The starting design is a 71-residue minibinder with three helices, modelled against a response regulator from a Chloroflexota bacterium. The binding outcomes that follow, like the structures behind them, come from computation and not from measurement.

The target sequence is: MTTLLYVEDHPPARLLMQAIIAELTDCELITAESGAAARALLTQHTPDLYIIDLDLPDTDGLALAAALTQTHAAPVILVSAYAEAIQTDQFTHSDYVYLAKPLDPDDVAAAVRRALARH

The binder starts as: MSEEDREFETMVSRLFRSILRRKREKGKKPTIEEVAEELKEMLKKEAEKEGEEEDFELVKRQILETLRILQ

Backbone model:
Amino acid sequence: MTTLLYVEDHPPARLLMQAIIAELTDCELITAESGAAARALLTQHTPDLYIIDLDLPDTDGLALAAALTQTHAAPVILVSAYAEAIQTDQFTHSDYVYLAKPLDPDDVAAAVRRALARH
Amino acid sequence: MSEEDREFETMVSRLFRSILRRKREKGKKPTIEEVAEELKEMLKKEAEKEGEEEDFELVKRQILETLRILQ
């Protein structure tokens, strides 16, 4: 069973991602409301992929990605309202996948499948 | 309306259309009302599990608005 970890502080967005993953993929989703919660989940879970909102209240999303992957290496998808600017700057130079808000559920599913196929 | 609200509305609308398309590709003929009800029930169960019933009401309102627009 493939398990994804989604880090997002906005409860309606977490609920919506549950629906996206359930309807468009064969994966299971666990969610965390903060970077601290995500780190705590890694003591009990080993996610196959991380989806991290860059707009977290308690931490920098890029710093969180580094911390989580140092604990347990897995692919990373980053989500941001500012993905257009990030895509011209960071996305072309890293293995991380960037998705722009508002999310397209088909793009989310495709990004998940592509990231899992490479690892 | 805030930018976050507009983004959320767009994501709900896109999800509706994606589900309809995928079910039709599998040879099913769901109505938009059937898709909306399935989404509401799934999300209600998830919100109850997480203790997020108030946040579910926001999502439910947006599902119903999307259904109204698509009819």

The binder's first helix lies across the target's L16, I20 and L24 and reaches the stretch from P102 to D106. Its second helix covers the target's L15, Q18, A19 and E23, while the following loop and third helix sit by the target's P11 and P12. Each mutant is built on and compared with the template, meaning the best design so far.

What does M11L/S18Q/R22W do to the starting design? The mutant is predicted to bind much more weakly. In the template's first helix, M11 nestles against the target's L16, P102 and L103, S18 hydrogen-bonds to its D106, and both S18 and R22 touch its L24. Bulkier side chains at 18 and 22 may crowd the interface, but the mutant has no reliable placement to check this against.

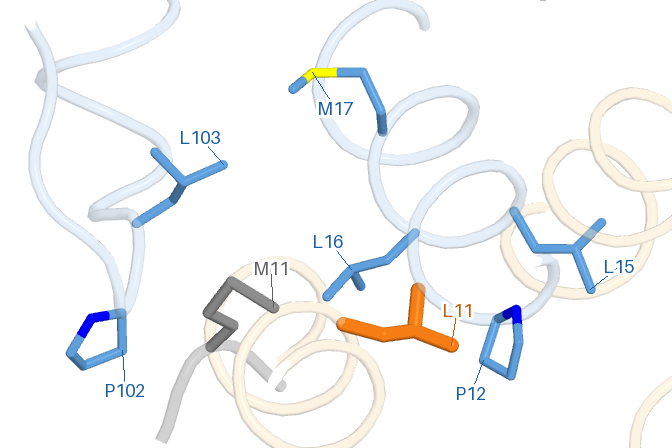
M11L, overlaid on the template's pose near the target's L16, P102 and L103, with the old side chain gray, the new one orange and target residues blue. Here and below, any dashes link polar atoms that lie close in one sampled model; a bond that most other predictions lack is treated as absent in the text.

How does E7P/R14A fare? Predicted binding is far weaker, with no trustworthy binding mode. Both original residues meet the target's P102, E7 by packing and the binder's R14 through a hydrogen bond to its backbone. Alanine's side chain cannot make that bond, and proline tends to disrupt helices, so either could be responsible.

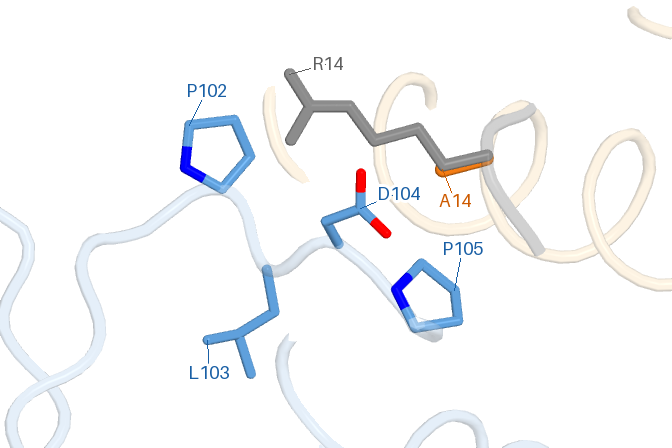
R14A beside the target's P102 to P105.

What happens with I19E alone? This mutant is predicted to bind much more weakly. The binder's I19 rests against the target's E23, and glutamate keeps that contact while putting two negative charges side by side. Repulsion probably contributes, and a new salt bridge from the binder's R22 to E23 does not make up the loss.

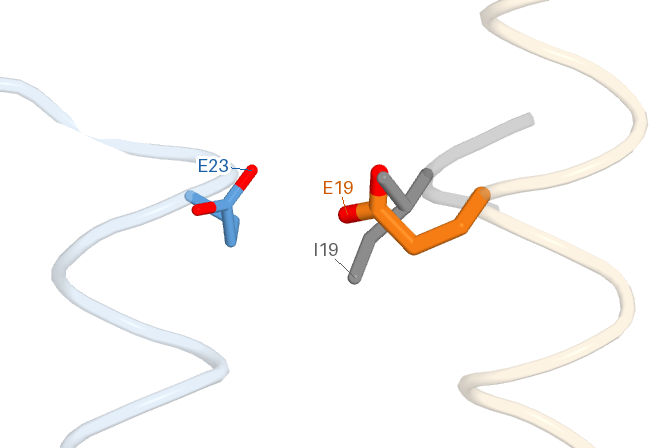
I19E next to the target's E23.

And E7A/R22Y, also in the first helix? It is expected to bind far more weakly, and finds no dependable position. Alanine offers the target's P102 less surface than E7 does. Tyrosine removes the binder's positive charge near the target's R113, but brings a rigid ring to where R22 lies against the target's L24. Their effects cannot be separated.

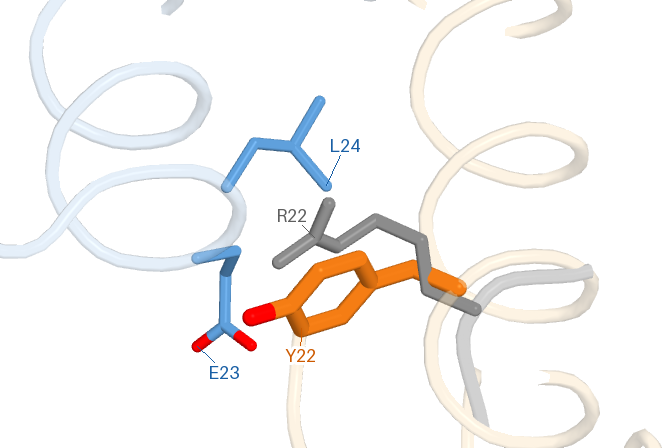
R22Y with the target's E23 and L24.

Where does R14N/R21V leave the design? Predicted binding is about the same, so the template stays. The binder's N14 hydrogen-bonds to the backbone of the target's L103 in place of P102, and still touches P105. V21 gives up the salt bridge to the target's D106, but the binder's R17 now pairs with both D104 and D106. These replacements plausibly cover the losses.

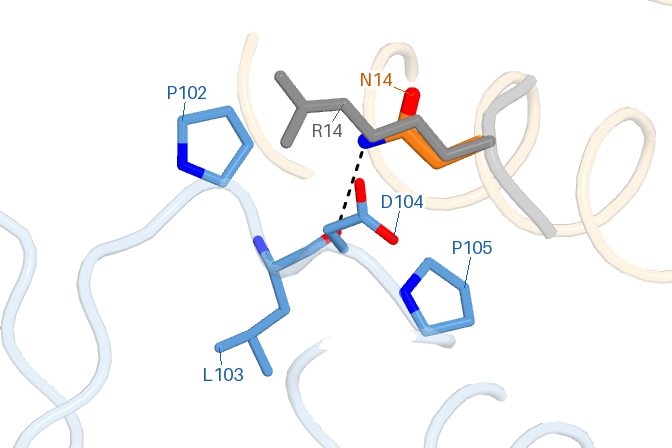
R14N alongside the target's P102, L103, D104 and P105.

What comes of S18I/E46D/E52R? The model predicts much weaker binding and no convincing arrangement. Isoleucine cannot keep the hydrogen bond from the binder's S18 to the target's D106, and aspartate shortens E46, which hydrogen-bonds to the target's Q18. In the binder's loop, arginine reverses the charge of E52, the salt-bridge partner of the target's R14. Any of these could contribute.

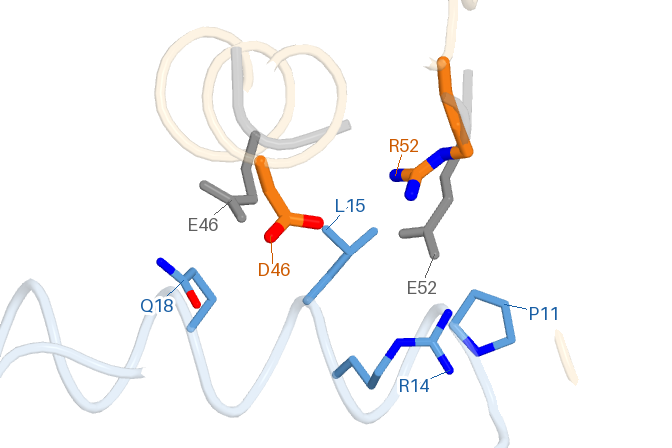
E46D and E52R near the target's P11, R14, L15 and Q18.

How about M42K, in the second helix? Modelled binding is essentially unchanged, and the substitution is not kept. The binder's M42 lies over the target's A19 and E23. Lysine forms a salt bridge with E23 but lets go of A19, which looks like an even trade.

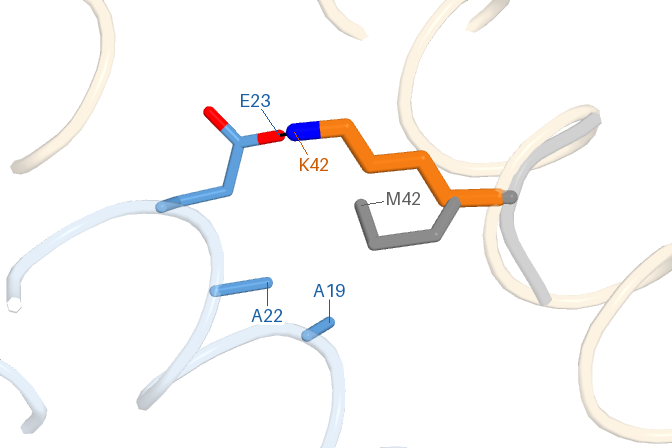
M42K by the target's A19, A22 and E23.

What does I19N do? It is predicted to bind more weakly, though the drop is smaller than with glutamate. Asparagine still touches the target's E23, and in both mutants the binder's S18 loses contact with the target's L24. Since an uncharged residue also costs something, isoleucine's nonpolar bulk or better fit in a helix probably matters too.

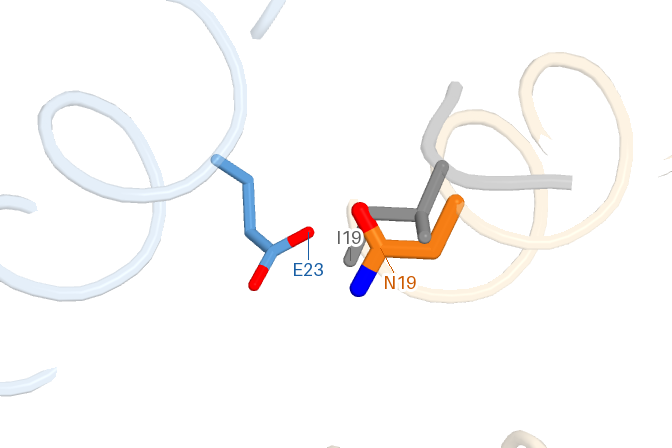
I19N against the target's E23.

What is the effect of L43E/E46D? Predicted binding weakens sharply, leaving no clear pose. The binder's L43 and E46 both lean on the target's L15, with L43 also covering A19. A charge on that nonpolar patch is likely to be costly, although the shorter side chain at 46 could play a part.

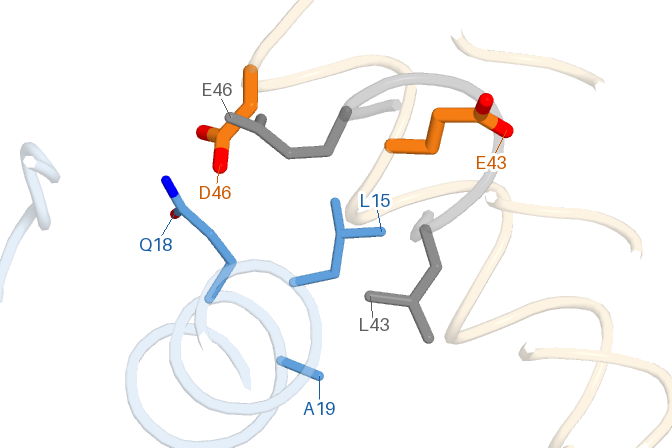
L43E and E46D, superimposed on the template's pose by the target's L15, Q18 and A19.

How does R14V behave on its own? The mutant is predicted to bind far more weakly, and cannot be placed with confidence. The binder's arginine lies along the target's D104 and P105 and hydrogen-bonds to the P102 backbone. Valine, like alanine, has no side-chain donor, whereas the tolerated asparagine does. That suggests this position needs to bond to the target's backbone.

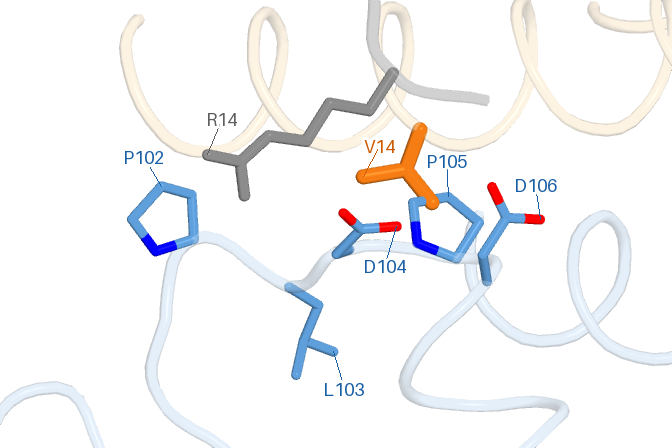
R14V, laid onto the template's pose beside the target's P102 to D106.

What about E52L, in the binder's loop? This mutant is predicted to bind more tightly and becomes the template. Leucine gives up the salt bridge to the target's R14, keeps the contact with P11 and adds one with the target's L15. Covering that nonpolar surface seems to be worth more than the ion pair, which must compete with water.

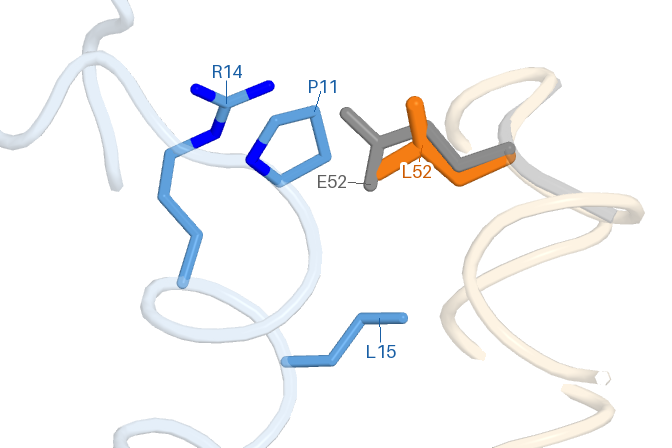
E52L among the target's P11, R14 and L15.

What does T10N/R22M do to this template? Much weaker binding is predicted, with no credible placement. The binder's T10 touches the target's P102, and R22 touches its L24. The old contacts do not explain so large a drop. Every mutant replacing R22 has fared badly, but always with other substitutions present.

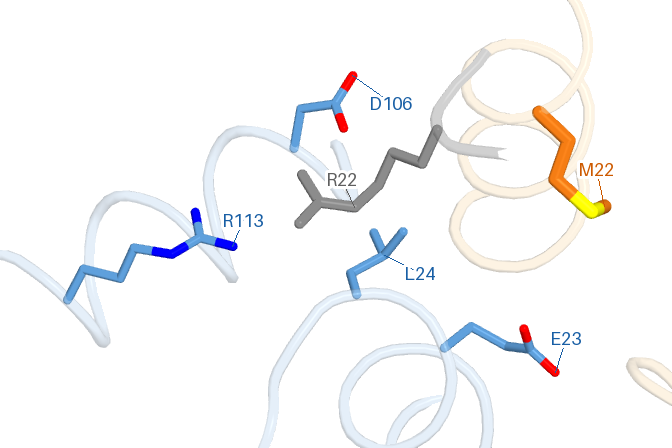
R22M, overlaid on the template's pose near the target's E23, L24, D106 and R113.

How does E38M/E46D compare? It is predicted to bind about as tightly as the template, and is set aside. M38 packs against the target's E23, removing a close pairing of negative charges. D46 still touches the target's Q18, but loses the hydrogen bond and the contact with the target's L15. Gain and loss may cancel, and E46D looks unlikely to explain the earlier large drops by itself.

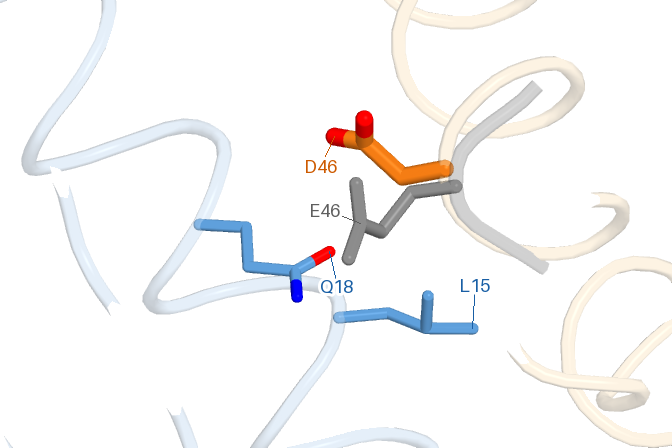
E46D facing the target's L15 and Q18.

What follows from M11E/L43V? Tighter binding is predicted, and both substitutions join the template. The binder's E11 leaves the target's L16 but stays against P102 and L103, adding a hydrogen bond to the L103 backbone. V43 releases the target's A19 while remaining on its L15. Elsewhere, the binder's R22 gains a salt bridge to the target's D106, and V59 reaches the target's L15. The new polar bonds may help, but neither substitution can be credited alone.

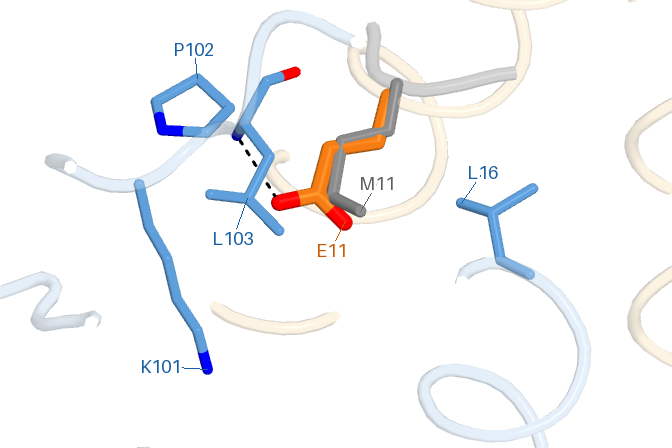
M11E with the target's L16, K101, P102 and L103.

And F8L/F16M/M42I? The mutant is predicted to bind more tightly, so all three are carried forward. The binder's L8 touches the target's P12 and L16, as phenylalanine did, and I42 keeps methionine's contacts with A19 and E23. Binder position 16 has no lasting target contact either way. The binder's L15 now reaches the target's L24, and E38 packs against E23, while V59 leaves the target's L15. A subtly better fit is possible, but the contacts do not single out a cause.

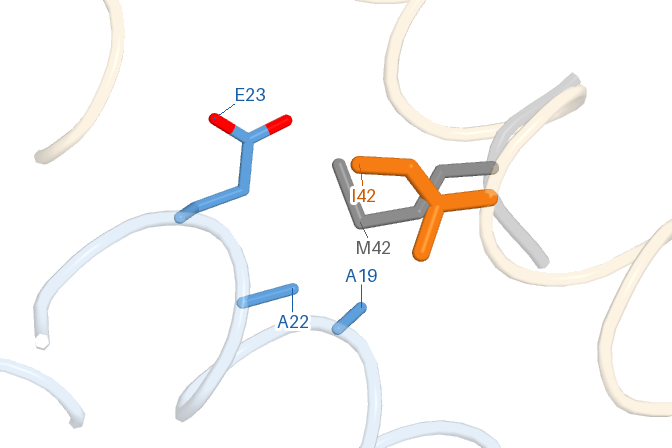
M42I over the target's A19, A22 and E23.

What does I42D do? Predicted binding is much weaker, and the template stands. Aspartate loses isoleucine's hold on the target's A19 and E23, and the binder shifts. Its R14 no longer bonds to the target's L103 backbone, its L15 leaves A19, and its E4 leaves H10. Methionine, lysine and isoleucine are all accommodated here, so a short, negative side chain near E23 is the likely problem.

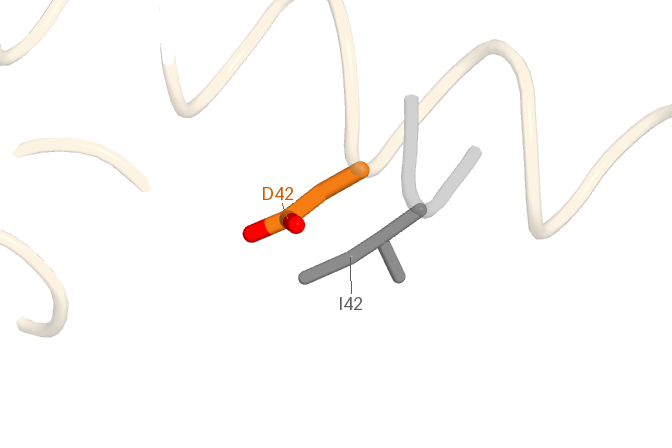
I42D, with the previous binder laid onto the new pose and no target residue near enough to draw.

The best design overall carries F8L/M11E/F16M/M42I/L43V/E52L. It is predicted to bind much more tightly than the starting design, with a confidently modelled interface.

Its sequence is: MSEEDRELETEVSRLMRSILRRKREKGKKPTIEEVAEELKEIVKKEAEKEGLEEDFELVKRQILETLRILQ

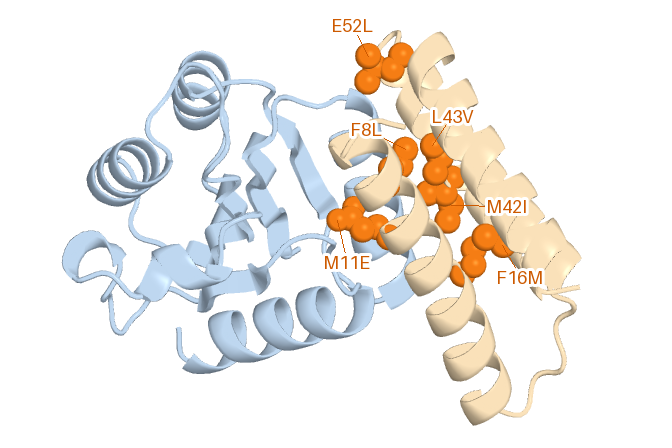
The final complex, with the target pale blue, the binder pale orange and the side chains that differ from the start as orange spheres.

For this target, the predictions favor nonpolar cover over the helical face running from P11 to L24. The binder supplies it with L8, V12, L15, I19, I42, V43 and V59, and with L52, the only substitution to improve predicted binding on its own. Along the target's P102 to D106, they favor polar partners: a hydrogen-bond donor at binder position 14, with E11, S18, R21 and R22 bonding nearby in the best design. Of these, R21 appears replaceable when R17 steps in.

The predictions disfavor acidic residues at binder positions 19 and 42, which face the target's E23, as well as asparagine at 19 and small nonpolar side chains at 14. A charge at 43 and replacements for R22 also look risky, though that evidence comes only from combined substitutions.